User: The target is the bacterial flagellar basal-body rod protein FlgC.

Target sequence: MEEMFMPLKISATALEAQKIRMNVIASNIANVNSTRTPEGGAYKRKDVVFESYLFDAHSAGVNISKIIEDQRPFRMVYDPAHPDADKGGYVSYPNINTIEETVNLISATRAYEANLTIINSYKEMFMKTLDLTRV

Starting minibinder sequence: DDDIFEFYSKVLPKAKKVLKELLAKKDDEDQRELLMAVIEYIEESDDPESLFAGILLAEIVISKLSN

Modelled complex:
């Protein structure tokens, strides 16, 4: 019984993880030019940390553990006319490569799709099993 | 199956319309490329799982880029 549900449990946790990842990546892209934020300073790129090492050979699934800020320094661009320029004429921009973020967003969406396919395949299998046992 | 596919087929045209309207308003080249990639994903979707994933992707991108 437990082993029969394990692939569904693994896929369900992966769906949630990929959905969170998609949201984080989309936020990074939306903020690629955000040189000023309510928290002060430029938008800090966010990243997602998965807790895969928390699951040993007997544990199933991948949990999202937290959303963290990327510690890499901002991109400094000389633009003294910019309202957010510092004393040296430099503006801090988020350290975001939008091409990489877009590729990662599509990849996360494909992973979401693949996990949904697994869930639907197991759902079909369970429905056929129930039909054999009831009717 | 057919019922799920029919539901998503009705929702996708609305999502695509909103994405195209947003694309027309955006001047940022990177955001425009993202919107075009999302529209392409949706237009290439032809099964229930890809349609569902496409709707989710569209909802997320519209939410983030509308602000």
């Amino acid at each position: 019984m437990e082993e029969m549900f394990m692939p569904l449990k693994i896929s369900a946790t992966a769906l949630e993880a990929q959905k969170i990842r998609m949201n984080v990546i989309a936020s990074n892209i939306a903020n690629v030019n955000s040189t000023r934020t309510p928290e002060g300073g430029a938008y800090k790129r966010k990243d997602v940390v998965f807790e895969s090492y928390l699951f040993d050979a007997h544990s199933a699934g991948v949990n999202i553990s937290k959303i963290i800020e990327d510690q890499r320094p901002f991109r400094m661009v000389y633009d003294p006319a910019h309202p957010d320029a510092d004393k040296g004429g430099y503006v801090s921009y988020p350290n975001i490569n939008t091409i990489e973020e877009t590729v990662n967003l599509i990849s996360a969406t494909r992973a979401y799709e693949a996990n949904l396919t697994i869930i639907n395949s197991y759902k079909e299998m369970f429905m056929k099993t129930l039909d054999l046992t009831r009717v | 199956d057919d019922d799920i596919f029919e539901f998503y087929s009705k929702v996708l045209p609305k999502a695509k319309k909103v994405l195209k309207e947003l694309l027309a308003k955006k001047d940022d080249e990177d955001q425009r490329e993202l919107l075009m990639a999302v529209i392409e994903y949706i237009e290439e979707s032809d099964d229930p799982e890809s349609l569902f994933a496409g709707i989710l992707l569209a909802e997320i991108v519209i939410s983030k880029l509308s602000n």

Reply: Every structure and effect on binding here is a model's prediction, presumably a sensible guess but never a measurement.

User: What does the replacement p.Asp28Leu do to the binder?

Reply: It is expected to reduce affinity. A loop trades a negative charge for a hydrophobic side chain, but neither version docks reliably, so contacts cannot explain the loss. The starting design remains the incumbent, the best so far and the basis for the next mutant.

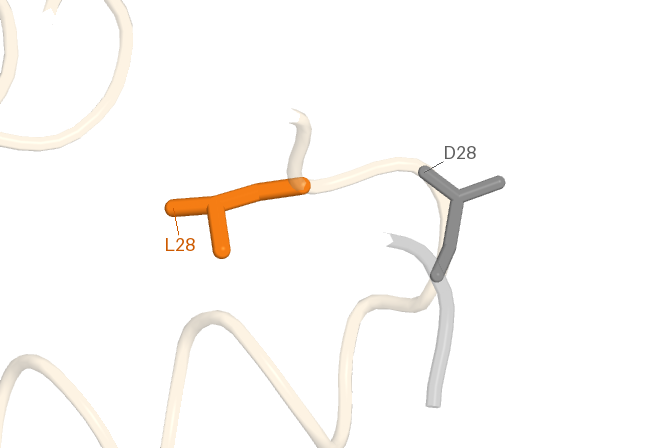
The site of p.Asp28Leu, with the old side chain gray and the new orange; target residues, otherwise blue, are too distant to draw. The close-ups each come from a single predicted structure, whose polar contacts are dashed; a bond that most other predictions lack is treated as absent in the text.

User: What about p.Ile60Thr?

Reply: The predicted effect is negative. Threonine puts a smaller, polar group into the binder's third helix. With both placements on FlgC uncertain, the cause is unclear, and Ile60 stays.

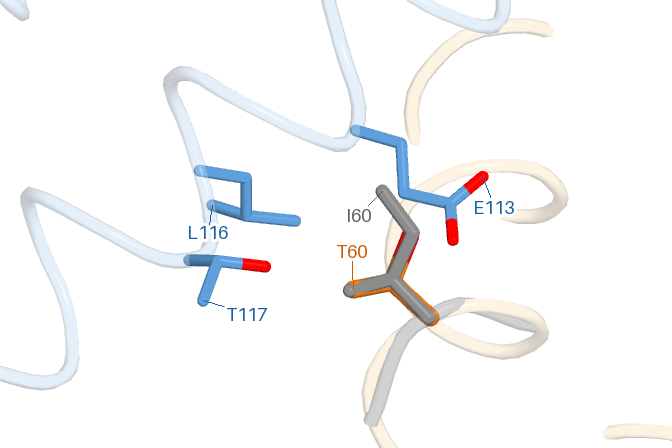
An overlay of p.Ile60Thr with target Glu113, Leu116 and Thr117.

User: And p.Leu34Lys together with p.Phe52Tyr?

Reply: The pair is predicted to be harmful and is dropped. The binder gains a positive charge in its second helix and an aromatic hydroxyl in its third, but still lacks a dependable binding position. Neither replacement can be blamed individually.

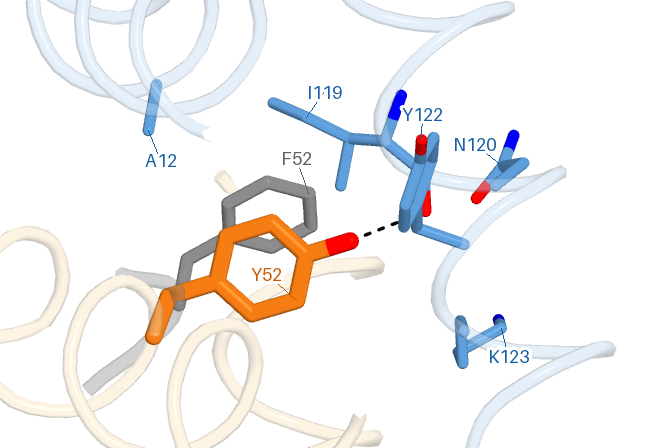
An overlay of p.Phe52Tyr with target Ala12, Ile119, Asn120, Tyr122 and Lys123.

User: How does p.Glu49Leu fare?

Reply: This mutant is expected to reduce affinity, so Glu49 stays. An acid in the binder's third helix gives way to a branched hydrocarbon, with no trustworthy contacts before or after.

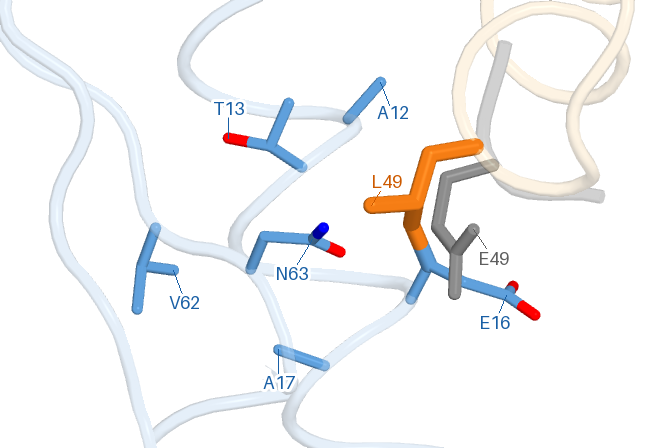
An overlay of p.Glu49Leu with target residues including Thr13, Glu16 and Val62.

User: What happens with p.Glu49Met at the same position?

Reply: The predicted effect is again negative. Methionine is more flexible than leucine, yet also loses to glutamate. That may reflect a preference for a polar side chain, though the docking is too uncertain to identify a partner.

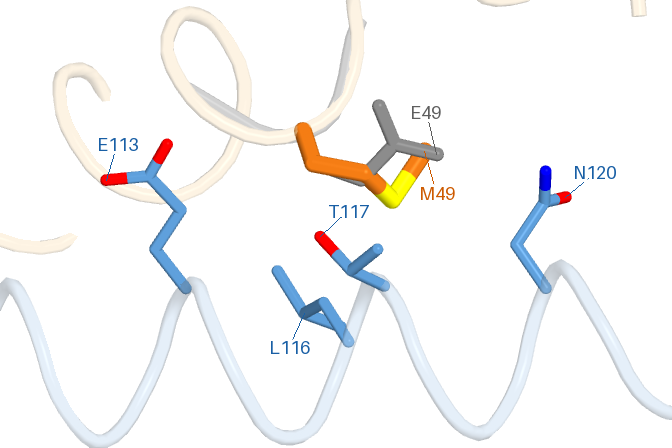
The site of p.Glu49Met with target Glu113, Leu116, Thr117 and Asn120.

User: What does p.Leu57Gln do?

Reply: It is predicted to be harmful. A polar amide takes the place of a hydrophobic group in the binder's third helix. Neither version settles convincingly on the target, leaving the reason open.

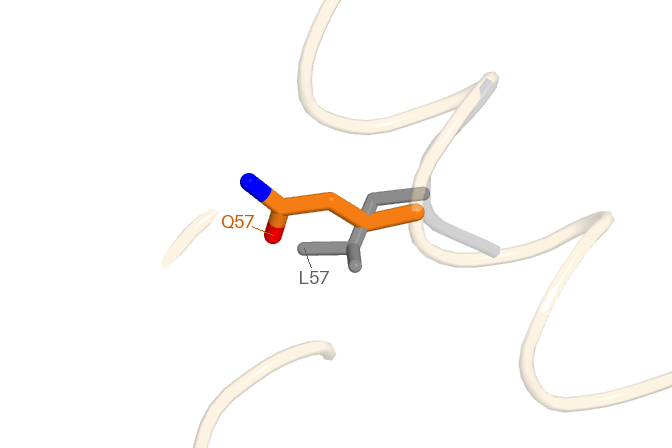
An overlay of p.Leu57Gln, with no target residue near enough to draw.

User: And p.Leu57Val?

Reply: This too is expected to reduce affinity, leaving the starting design as the incumbent. Valine is hydrophobic but shorter and less suited to helices. Since glutamine also loses, both leucine's shape and its nonpolar character may matter, although no reliable contacts confirm it.

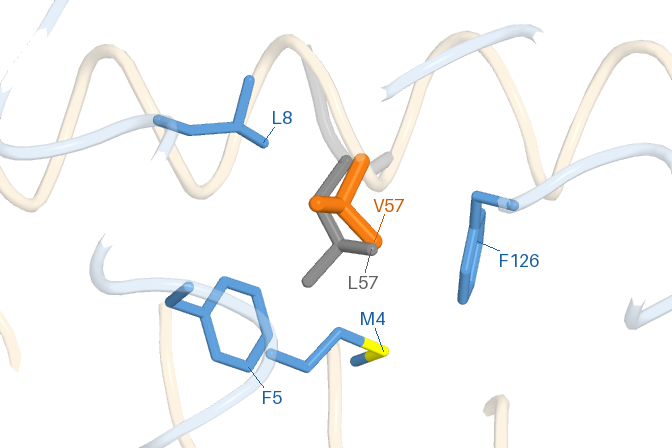
An overlay of p.Leu57Val with target Met4, Phe5, Leu8 and Phe126.

User: How about p.Phe52Met?

Reply: It is expected to enhance affinity, and this mutant becomes the incumbent. The binder now docks in a credible position, with Met52 of its third helix resting against target Leu116. A flexible, nonpolar chain may fit that leucine better than a rigid ring does.

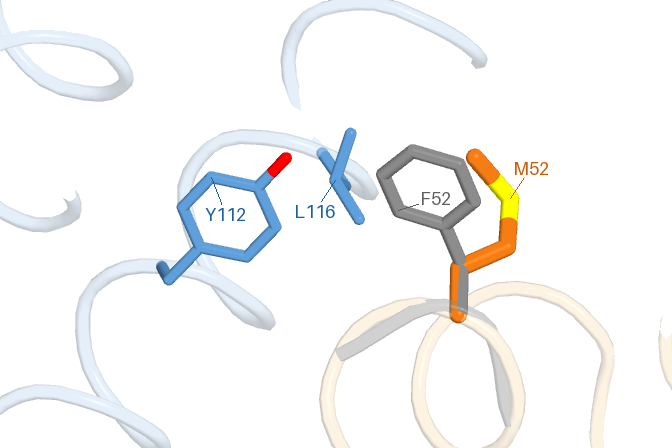
The site of p.Phe52Met with target Tyr112 and Leu116.

User: What comes of combining p.Ala53Val and p.Ile60Val?

Reply: The predicted effect is strongly negative, and neither is kept. In the incumbent's third helix, Ala53 lies against target Glu113, while Ile60 meets target Met22 and Asn23. The mutant loses that well-defined placement. Added bulk at 53 could crowd the interface, or shortening 60 could loosen it, but the pair cannot separate these possibilities.

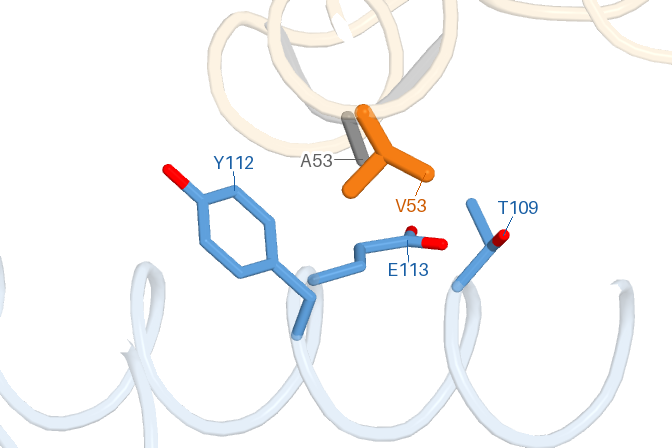
The replacement p.Ala53Val, laid onto the earlier pose, with target Thr109, Tyr112 and Glu113.

User: What about p.Gln31Lys?

Reply: It is predicted to be helpful and joins the incumbent. Gln31, in the binder's second helix, only grazes target Ile29. Lys31 lies against target Ala30 and hydrogen-bonds to its backbone. Lysine's longer reach probably lets it offer both a hydrocarbon surface and an amine to donate the bond.

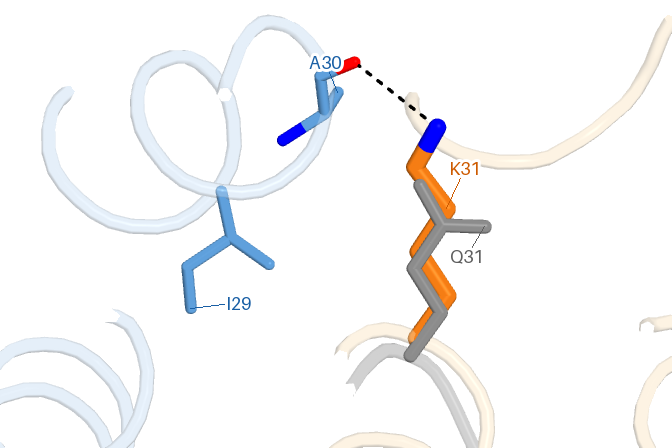
The site of p.Gln31Lys with target Ile29 and Ala30.

User: And next door, p.Asp30Gln?

Reply: That is expected to reduce affinity sharply, so Asp30 stays. This binder aspartate touches target Thr98 and hydrogen-bonds to it, whereas with glutamine the whole docking becomes uncertain. Glutamine can form hydrogen bonds too, so the site may need aspartate's short reach or its charge.

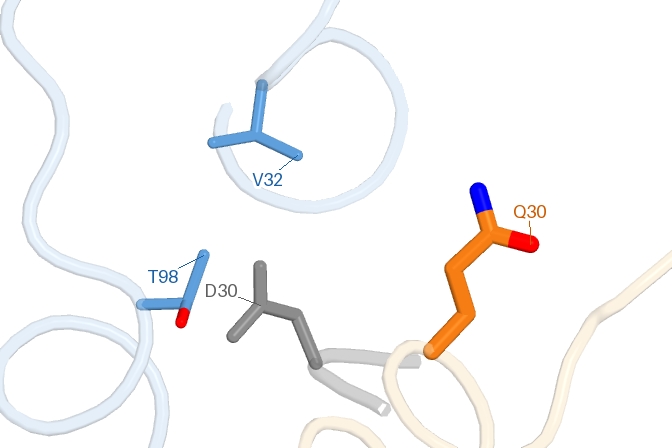
The replacement p.Asp30Gln, laid onto the earlier pose, with target Val32 and Thr98.

User: How does p.Lys64Ala fare?

Reply: The predicted effect is positive, and it is carried forward. Lys64, late in the binder's third helix, contacts target Ala26 and Ser27 and hydrogen-bonds to the serine. Ala64 retains only the Ala26 contact, so the contacts alone do not explain the gain. Perhaps a small, helix-favoring residue is worth more here than a bond that pins down a long, mobile chain.

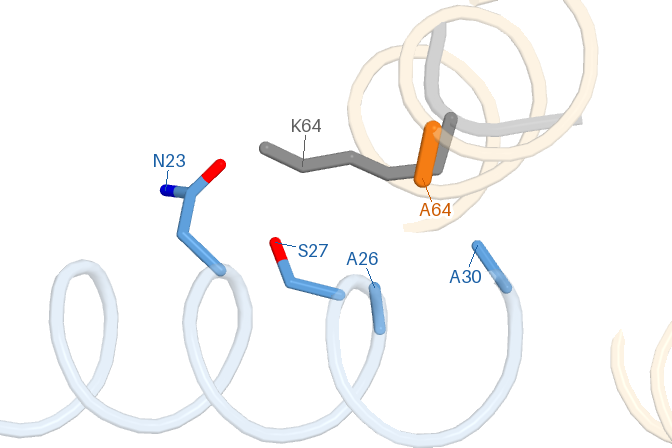
The site of p.Lys64Ala with target Asn23, Ala26, Ser27 and Ala30.

User: What does p.Leu56Val do?

Reply: It is predicted to be harmless but no real gain, so the incumbent keeps Leu56. From the binder's third helix, leucine reaches target Lys19, Met22 and Tyr112. The shorter valine gives up Met22 and holds the others, suggesting that this particular contact is dispensable.

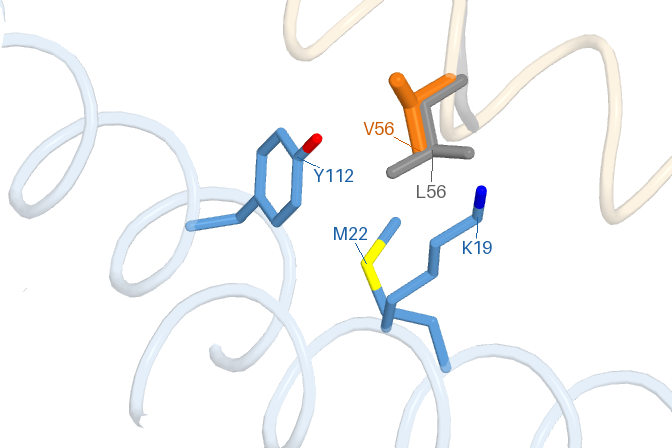
The site of p.Leu56Val with target Lys19, Met22 and Tyr112.

User: What does p.Asp30Gln do now that the binder has Ala64?

Reply: It is again predicted to be very harmful and is discarded. The incumbent's Asp30 still bonds to target Thr98, and the mutant cannot be placed with confidence. The gain at position 64 apparently does not compensate.

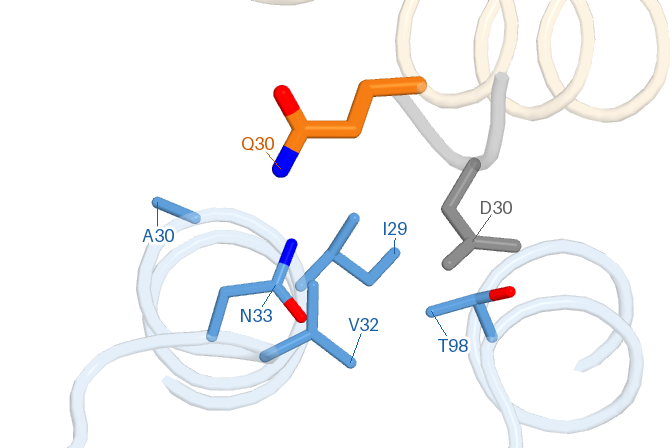
An overlay of p.Asp30Gln with target Ile29, Ala30, Val32, Asn33 and Thr98.

User: How about p.Leu34Val with p.Pro48Thr?

Reply: Together they are expected to enhance affinity, and both enter the incumbent. In the binder's second helix, Val34 sits against target Ile29 just as leucine does. Position 48, at the start of the third helix, makes no lasting target contact as either proline or threonine. Valine may fit more snugly, or threonine may relax the backbone, but neither can take the credit alone.

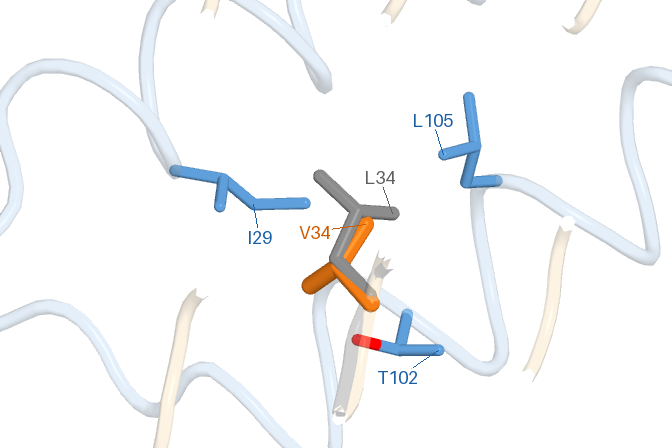
The site of p.Leu34Val with target Ile29, Thr102 and Leu105.

User: And p.Asp30Gln on this incumbent?

Reply: The predicted effect is once more strongly negative. Binder Asp30 nestles against target Thr98 with its hydrogen bond intact, while glutamine leaves no convincing complex. The same result in different backgrounds suggests the aspartate is an anchor, and it stays.

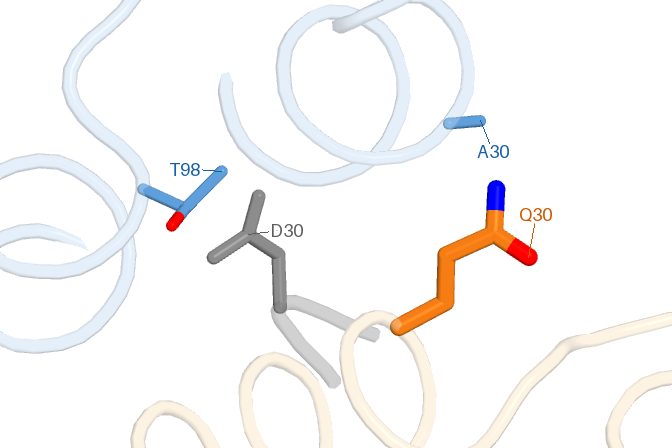
An overlay of p.Asp30Gln with target Ala30 and Thr98.

User: What if p.Asp30Gln comes with p.Glu33Gln?

Reply: The pair is expected to reduce affinity greatly, and the incumbent stands. The binder's second helix loses the acid bonded to target Thr98 and another, Glu33, that only brushes target Ile99. Docking becomes unreliable, but p.Asp30Gln does that alone, so little can be inferred about position 33.

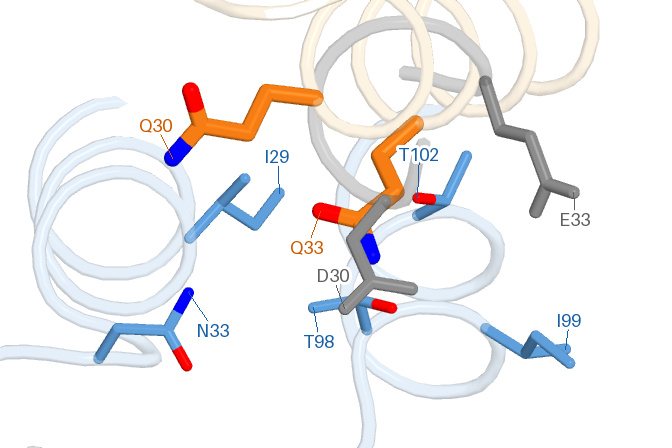
An overlay of p.Asp30Gln and p.Glu33Gln with target Ile29, Asn33, Thr98, Ile99 and Thr102.

User: Which design comes out best overall?

Reply: The one carrying p.Gln31Lys, p.Leu34Val, p.Pro48Thr, p.Phe52Met and p.Lys64Ala. It is predicted to bind far better than the starting design, with a confidently modelled interface.

Final sequence: DDDIFEFYSKVLPKAKKVLKELLAKKDDEDKREVLMAVIEYIEESDDTESLMAGILLAEIVISALSN

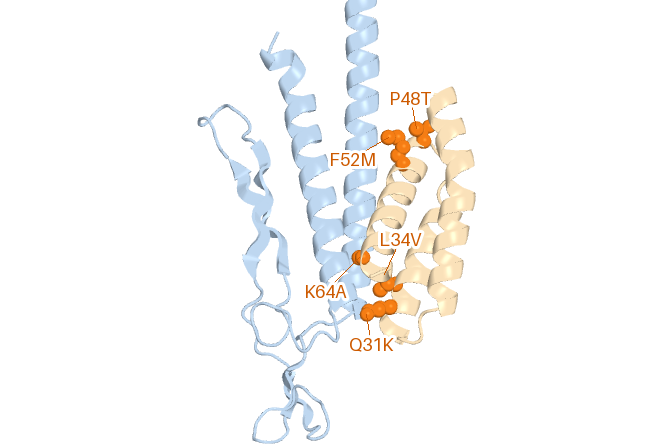
The final complex, with the target pale blue, the binder pale orange and the replaced side chains as orange spheres.

User: So what does FlgC want from a binder?

Reply: The predictions favor a largely nonpolar face on the binder's third helix. Flexible Met52 meets target Leu116, and Leu56 spans target Lys19, Met22 and Tyr112, though valine serves about as well there. Binder Leu57 covers target Met22, Leu105 and Thr109, while Ile60 meets target Met22 and Asn23. Small alanines at 53 and 64 fit against target Glu113 and Ala26, respectively.

On the second helix, they favor a short acid, Asp30, bonding to target Thr98, and a long donor, Lys31, reaching the backbone of target Ala30, with hydrophobic Val34 against target Ile29. Other modelled hydrogen bonds join binder Asp28 to target Asn33 and binder Glu49 to target Asn120, which may explain why nonpolar replacements lose there. Binder Tyr41 bonds to target Glu113 and binder Glu44 forms a salt bridge with target Arg110, though no mutant probes either.

Above all, the predictions argue against glutamine at binder position 30 and paired valines at 53 and 60. They also disfavor nonpolar residues at 28 and 49, glutamine or valine at 57, and threonine at 60, although those lessons come from designs whose docking is uncertain.